Substitutions in an antibody Fv against a DUF3658 domain-containing protein

The surface covered by the binder combines helices, short stretches of strand and several loops of a DUF3658 domain-containing protein from Xanthomonadaceae.

Target sequence: MSDSQYEPADAAPDEAALKRIAALRPEQLQAIDAVLMNACDGQWRKVASVVGRAMGCIPDRVPGIPDGFYAARVSGLVARGLLESQGDLSRMRYSEVRLTMKPAGSV

Starting antibody Fv: VH: QVQLVQSGAEVKKPGASVKVSCKGSGYTFTDYAMHWVRQAPGQRLEWIGEIFPGTGTAYYNQKFKGRVTLTVDISASTAYMELSSLRSEDTAVYYCAREDFGETSSKGMDVWGQGTLVTVSS VL: DVVMTQSPLSLPVTPGEPASISCRSSQSLVLSSGKNLLNWYLQKPGQSPQLLIYGASNRFSGVPDRFSGSGSGTDFTLKISRVEAEDVGVYYCMQSFQSPETFGQGTKVEIK

Predicted starting complex, target first:
Amino acid sequence: MSDSQYEPADAAPDEAALKRIAALRPEQLQAIDAVLMNACDGQWRKVASVVGRAMGCIPDRVPGIPDGFYAARVSGLVARGLLESQGDLSRMRYSEVRLTMKPAGSV
Amino acid sequence: QVQLVQSGAEVKKPGASVKVSCKGSGYTFTDYAMHWVRQAPGQRLEWIGEIFPGTGTAYYNQKFKGRVTLTVDISASTAYMELSSLRSEDTAVYYCAREDFGETSSKGMDVWGQGTLVTVSS
Amino acid sequence: DVVMTQSPLSLPVTPGEPASISCRSSQSLVLSSGKNLLNWYLQKPGQSPQLLIYGASNRFSGVPDRFSGSGSGTDFTLKISRVEAEDVGVYYCMQSFQSPETFGQGTKVEIK
Repeated sequence: MSDSQYEPADAAPDEAALKRIAALRPEQLQAIDAVLMNACDGQWRKVASVVGRAMGCIPDRVPGIPDGFYAARVSGLVARGLLESQGDLSRMRYSEVRLTMKPAGSV
Repeated sequence: QVQLVQSGAEVKKPGASVKVSCKGSGYTFTDYAMHWVRQAPGQRLEWIGEIFPGTGTAYYNQKFKGRVTLTVDISASTAYMELSSLRSEDTAVYYCAREDFGETSSKGMDVWGQGTLVTVSS
Repeated sequence: DVVMTQSPLSLPVTPGEPASISCRSSQSLVLSSGKNLLNWYLQKPGQSPQLLIYGASNRFSGVPDRFSGSGSGTDFTLKISRVEAEDVGVYYCMQSFQSPETFGQGTKVEIK
């Protein structure tokens, strides 16, 4: 089986980017997630598009944090049930998300 | 009035490099991904890669990995494709094409440049 | 790579008659929602390709309604209900389900 037939997973952050990510405070992560959610609606949208739009809108975005980090935040929103997904979430060019049509539990 | 205008035809010798430009106008450059596609004489279309101008992230057909570099100059609304170590089989028309980044990820390449003929001959 | 196979490769048509082009992929292109990541392009003589159909069945803006796309999974069809002289050129299907994006061989439609 040749790995050349598949696009690699979205790149992991390098060591410098990991240090910047580790320095993010919970309120910054919350703001990032809020912007990502605002880039979504009821229509299926490519994760790469959601990430690209969100990165331009994040207040005081820390430079040097790669798009793969923001794609991982989208995967987290899916895992929390706030977004539905299709395709391969590890590859943002080949996955799509939309707002969950049914709210989670105690809503 | 959305258009993509490419640089002019190039004639190169084997082993050289070529850099093709693609200037977008009439739209917000960072809202669209930019693809590069080539077509050798009498052959099918072949995808080279894609770049997201807002992030600068590029993705490549593995066939060209190590020989192709995609870049953008956002201030000039221009994308570039550089192909190195040229061979005669790289003779083709090279196209840029944008893909909607904001509405749906699956609408395809809706606007194409006019094409740039690159001829590689000894 | 996902292999895209078109049939026929050459399609002479009398004006006003229908045309049908088949595209088959070596693997399924359908997402869990039922959306198919399959597009159709037309390259008229001497021109750049132009988008006709996206998502297997959605006509791109400005494309005449005589063009329709159908199919799902691995088998797709482009139909032209009544071929006009301006419809001549090479038709390509393209998948965007998996890297690298790949095109079919093309179907040359011409007036006989």

Every structure and outcome here comes from computation, with no affinity measured. Binder residues are marked HC (heavy chain) or LC (light chain) and numbered sequentially along each chain, not by an antibody scheme. Each candidate is built on and compared with the baseline, the best design so far.

Q: What does HC p.Lys107Trp do in CDR-H3?

A: It is predicted to be very helpful. The starting design has no reliable placement on the target, whereas HC Trp107 lies against target Lys46, Arg93, Tyr94, Ser95 and Glu96 and hydrogen bonds to Glu96. A broad, neutral ring probably suits this partly basic patch better than another positive charge. This becomes the baseline.

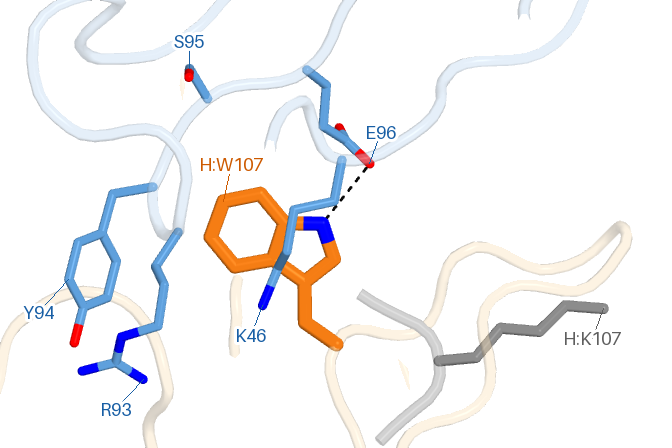
HC p.Lys107Trp, with the old side chain gray, the new one orange, and target Lys46 and Arg93 through Glu96 blue. These views use one predicted model apiece and draw its polar contacts as dashes; a bond that most other predictions lack is treated as absent in the text.

Q: How does LC p.Gln98Tyr fare in CDR-L3?

A: The prediction is that it is very harmful, so the baseline stays. LC Gln98 rests against target Tyr6, but with tyrosine there the binder has no dependable pose. The ring may be too bulky.

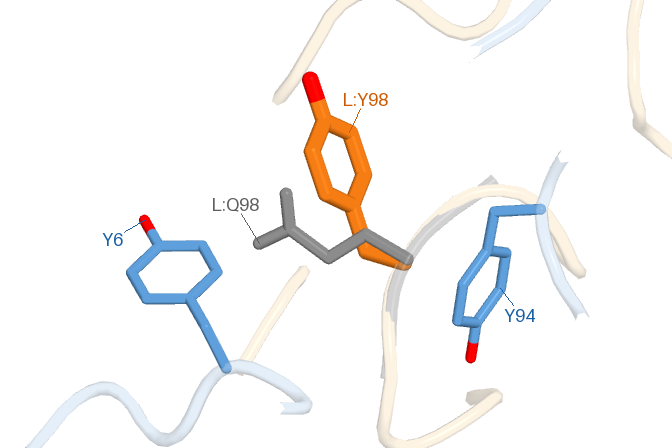
LC p.Gln98Tyr with target Tyr6 and Tyr94.

Q: What about HC p.Gly102Thr in CDR-H3?

A: This is predicted to be very harmful and is dropped. HC Gly102 makes a backbone hydrogen bond to target Arg45, while the candidate cannot be placed reliably. The loop may need glycine's flexibility or small size to make that bond.

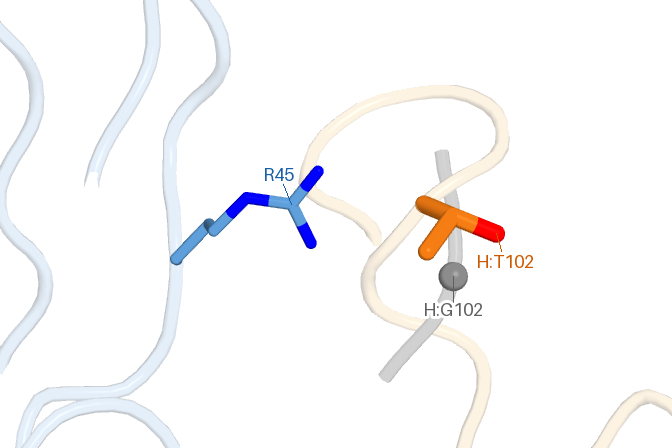
HC p.Gly102Thr with target Arg45.

Q: What follows from HC p.Phe101Tyr/LC p.Glu101Asp, in CDR-H3 and CDR-L3?

A: The pair is predicted to be very harmful and is set aside. In the baseline, HC Phe101 touches target Ser49 and makes a backbone hydrogen bond to Arg45, while LC Glu101 forms a salt bridge with target Arg93 and a hydrogen bond to Tyr94. No convincing pose remains. Aspartate may be too short, though either substitution could be responsible.

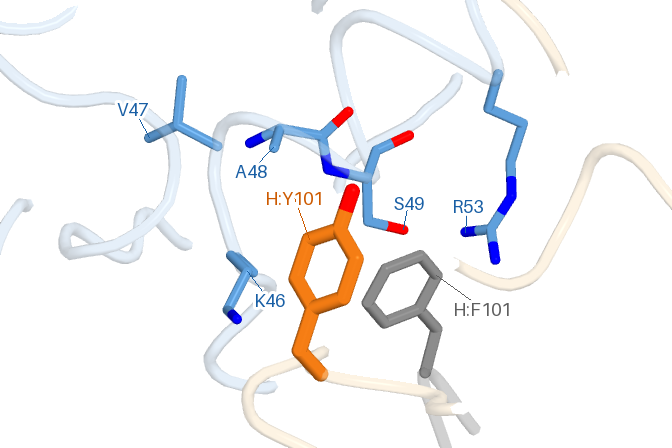
HC p.Phe101Tyr with target Lys46, Ala48, Ser49 and Arg53.

Q: What happens when HC p.Glu103Lys reverses a charge in CDR-H3?

A: The reversal is predicted to be very harmful and is not kept. HC Glu103 only grazes target Gln43 and Arg45, yet lysine leaves the binder's placement uncertain. Repulsion from nearby target arginines is a plausible cause.

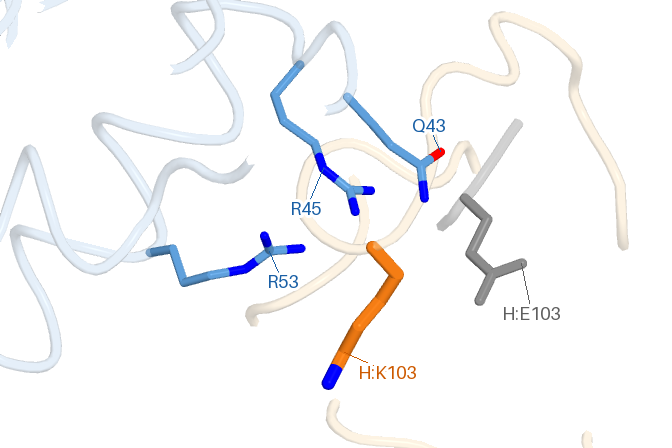
HC p.Glu103Lys with target Gln43, Arg45 and Arg53.

Q: And HC p.Phe101Tyr/HC p.Ser105Thr, both in CDR-H3?

A: Together they are predicted to be very harmful, and the baseline holds. Beforehand, HC Phe101 meets target Arg45 and Ser49, and HC Ser105 hydrogen bonds to target Glu96. Afterward there is no reliable pose. Either added group might crowd the loop.

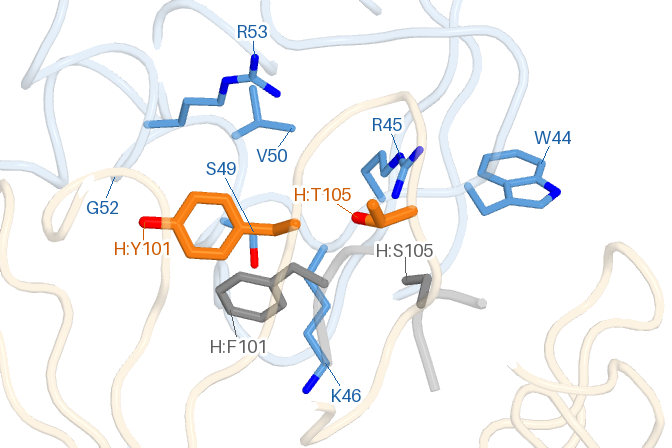
HC p.Phe101Tyr/HC p.Ser105Thr with target Trp44, Arg45, Ser49 and Arg53.

Q: How does HC p.Phe52Leu/LC p.Gln98Tyr compare?

A: It is predicted to be very harmful and is discarded. HC Phe52, in CDR-H2, sits against target Ala48 and Arg93, and LC Gln98 against target Tyr6. The candidate has no trustworthy placement. Since the LC substitution does this alone, the leucine's effect is unknown.

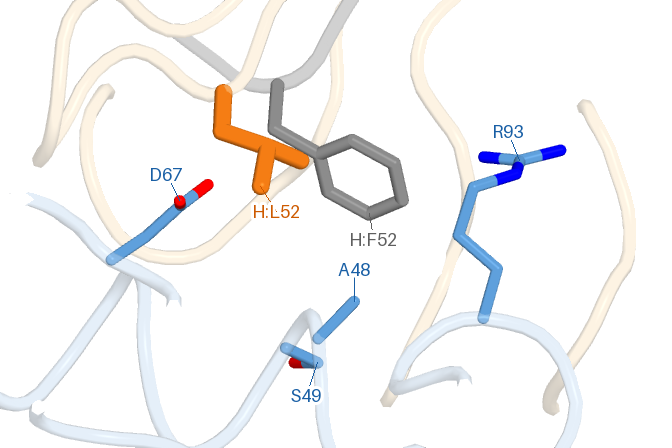
HC p.Phe52Leu with target Ala48, Ser49, Asp67 and Arg93.

Q: What comes of HC p.Tyr59Trp in CDR-H2?

A: The larger ring is predicted to be harmful, so tyrosine stays. HC Trp59 keeps the contacts with target Glu7 and Arg93, adds a hydrogen bond to Glu7 and reaches Met92. However, HC Phe52 trades target Arg93 for Ser49, HC Thr55 loses target Asp67, and HC Trp107 loses target Ser95. The local gains seem to cost fit elsewhere.

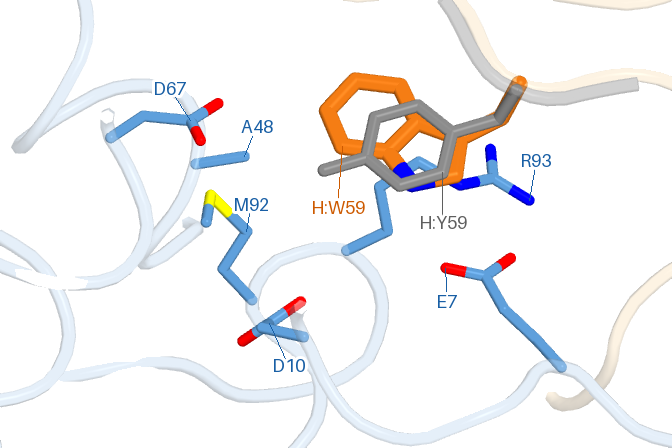
HC p.Tyr59Trp with target Glu7, Asp67, Met92 and Arg93.

Q: What is the effect of HC p.Phe101Glu/LC p.Lys35Arg, in CDR-H3 and CDR-L1?

A: This pair is predicted to be helpful and joins the baseline. HC Glu101 gives up the backbone hydrogen bond to target Arg45 but still touches Ser49, now hydrogen bonding to it and forming a salt bridge with Arg53. LC Arg35 keeps lysine's salt bridge with target Glu96 and also presses against it. HC Ser105 loses its bond to target Glu96 and gains contact with Arg45. An acid plausibly suits this basic stretch, but neither substitution is tested alone.

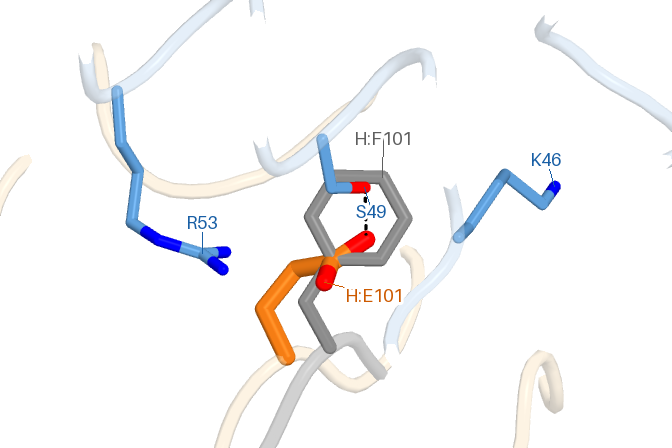
HC p.Phe101Glu with target Lys46, Ser49 and Arg53.

Q: What about LC p.Ser33Thr/LC p.Ser99Arg, in CDR-L1 and CDR-L3?

A: They are predicted to be very harmful together and are left behind. LC Ser33 hydrogen bonds to target Gln86, while LC Ser99 touches target Glu7 and Tyr94, with a backbone hydrogen bond to the latter. The candidate lacks a dependable pose. Arginine may not fit, though threonine could contribute.

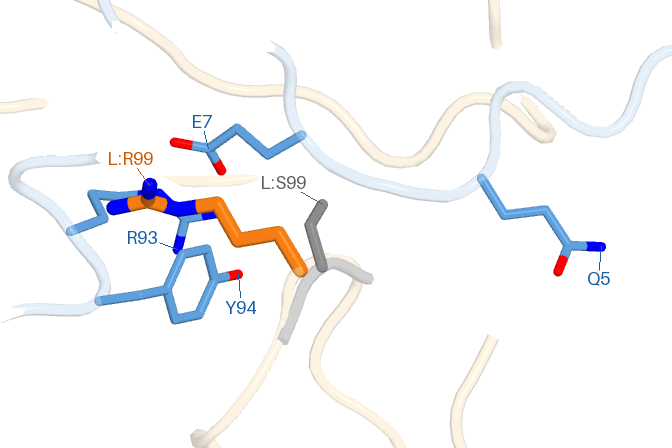
LC p.Ser99Arg with target Gln5, Glu7, Arg93 and Tyr94.

Q: How does HC p.Ser105Lys fare?

A: It is predicted to be harmful, and serine remains. HC Ser105 now hydrogen bonds to the backbone of target Trp44 and touches Arg45. Lysine loses that bond and lies against target Gln43 and Arg45, bringing like charges together, which probably hurts. HC Trp107 gains target Arg45, but HC Glu101 loses its salt bridge, and HC Phe52 and Thr55 lose target Lys46 and Val51, respectively.

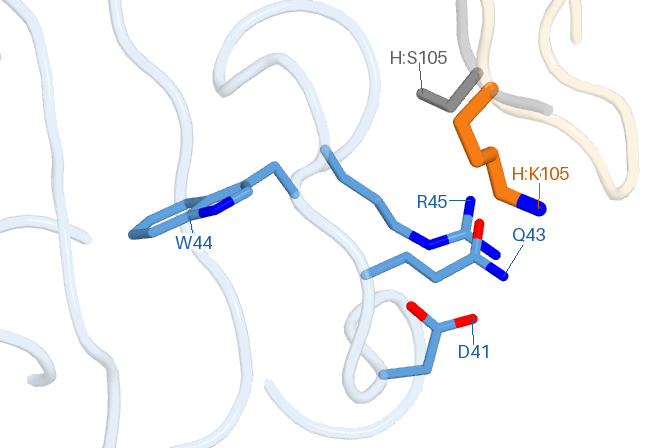
HC p.Ser105Lys with target Gln43, Trp44 and Arg45.

Q: What does HC p.Ser105Thr/LC p.Glu101Arg do?

A: The combination is predicted to be very harmful, leaving the baseline unchanged. The original residues bond to target Trp44, Arg93 and Tyr94, whereas the candidate cannot be placed with confidence. Facing target Arg93 with another arginine is a likely cause, though not an isolated one.

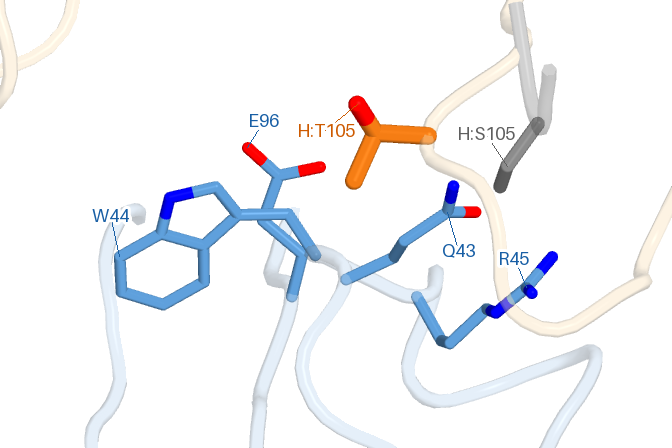
HC p.Ser105Thr with target Gln43, Trp44, Arg45 and Glu96.

Q: And LC p.Ser99Lys by itself?

A: It is predicted to be very harmful and is dropped. Where serine fits against target Glu7 and Tyr94, lysine yields no reliable pose. A long, positive side chain may be unwelcome so near target Arg93, consistent with the earlier arginine candidate.

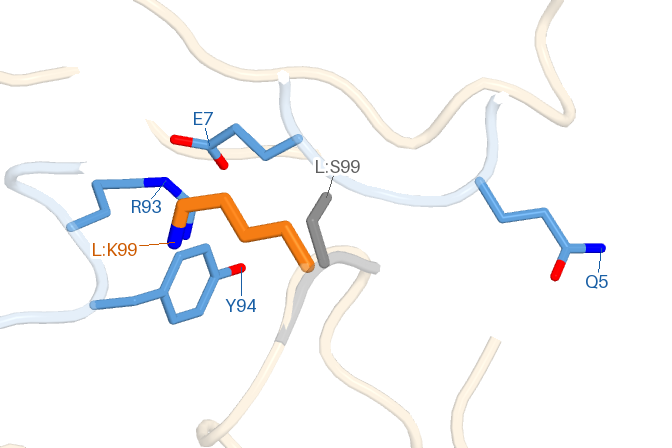
LC p.Ser99Lys with target Gln5, Glu7, Arg93 and Tyr94.

Q: What happens with HC p.Gly54Trp/LC p.Ser99Lys?

A: This candidate is predicted to be very harmful and is not kept. HC Gly54, in CDR-H2, just brushes target Gly52 and Met55, and LC Ser99 meets target Glu7 and Tyr94. Placement becomes uncertain, as with the lysine alone, so little is learned about the tryptophan.

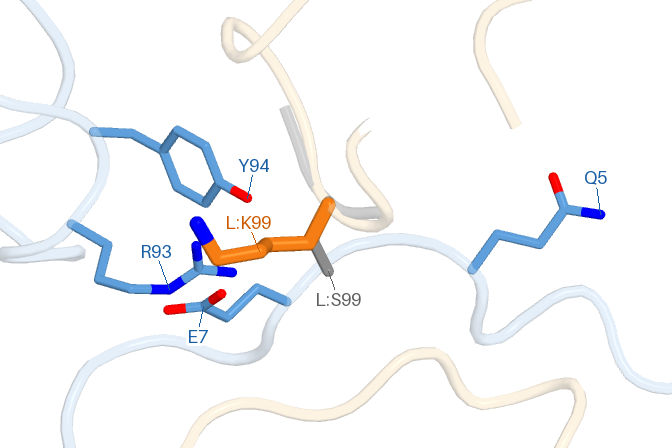
LC p.Ser99Lys shown among target Gln5, Glu7, Arg93 and Tyr94.

Q: What does HC p.Glu103Asp change?

A: The shorter acid is predicted to be helpful and enters the baseline. HC Glu103 by now makes a backbone hydrogen bond to target Gln43, whereas aspartate only skims Gln43 and Arg45. HC Phe52 gains target Ser49 and HC Trp107 gains target Arg93, while LC Arg35 loses its packing against target Glu96. The aspartate's own contacts do not explain the gain.

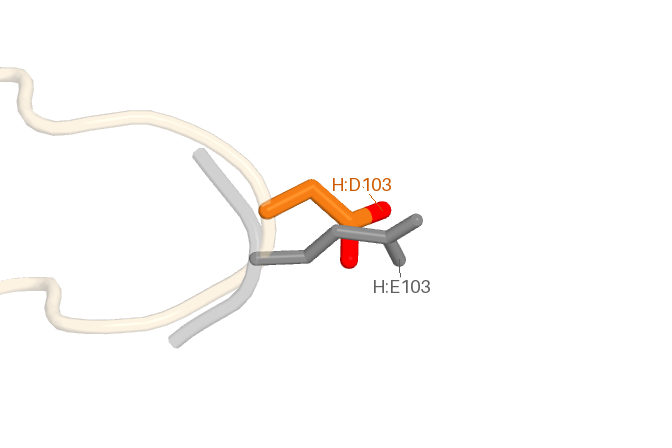
Close-up of HC p.Glu103Asp.

Q: How does LC p.Ser32Asn/LC p.Glu101Trp compare?

A: The pair is predicted to be very harmful, so the baseline stands. LC Ser32, in CDR-L1, grazes target Gln86, while asparagine makes no lasting contact. LC Trp101 still hydrogen bonds to target Tyr94 but loses the Arg93 salt bridge. HC Glu50 replaces HC Trp47 in packing against target Arg93, and HC Thr55 loses target Val51. The missing salt bridge may matter most, but the substitutions are not separated.

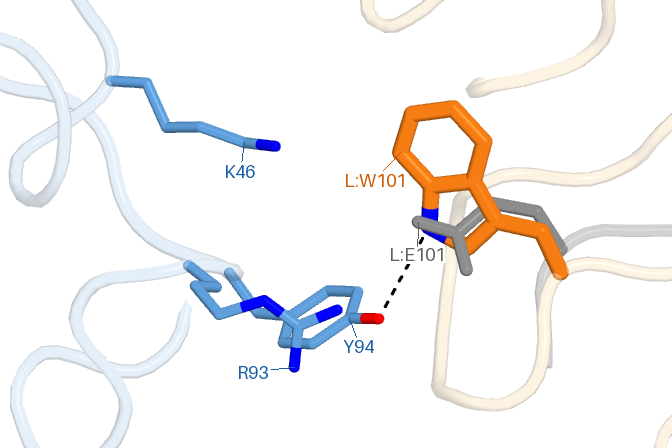
LC p.Glu101Trp with target Lys46, Arg93 and Tyr94.

The best design overall carries HC p.Phe101Glu/HC p.Glu103Asp/HC p.Lys107Trp/LC p.Lys35Arg. It is predicted to be far better than the start, with a confidently modelled interface.

Final sequence: VH: QVQLVQSGAEVKKPGASVKVSCKGSGYTFTDYAMHWVRQAPGQRLEWIGEIFPGTGTAYYNQKFKGRVTLTVDISASTAYMELSSLRSEDTAVYYCAREDEGDTSSWGMDVWGQGTLVTVSS VL: DVVMTQSPLSLPVTPGEPASISCRSSQSLVLSSGRNLLNWYLQKPGQSPQLLIYGASNRFSGVPDRFSGSGSGTDFTLKISRVEAEDVGVYYCMQSFQSPETFGQGTKVEIK

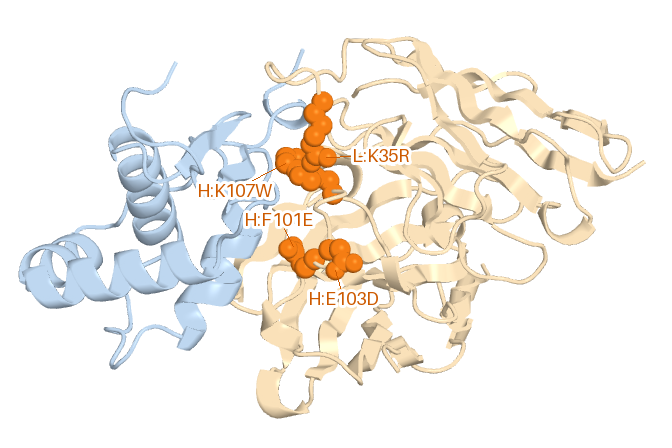
The final complex, with the target pale blue, the binder pale orange and side chains that differ from the start as orange spheres.

Against this target, the predictions favor tryptophan at HC 107, lying across target Lys46 and Arg93 through Glu96, with acids answering the surrounding positive charges. HC Glu99 pairs with target Lys46, HC Glu101 with target Arg53, and HC Glu50 and LC Glu101 with target Arg93. LC Arg35 supplies a positive partner for target Glu96, while HC Phe52 and Tyr59 add aromatic packing at target Arg93.

They also favor glycine at HC 102, aspartate at HC 103 and serine at HC 105 and LC 99. They argue against lysine at HC 103, 105 or 107 or at LC 99, tyrosine at LC 98 and tryptophan at HC 59. Replacing LC Glu101 also looks risky, although that evidence comes only from paired substitutions.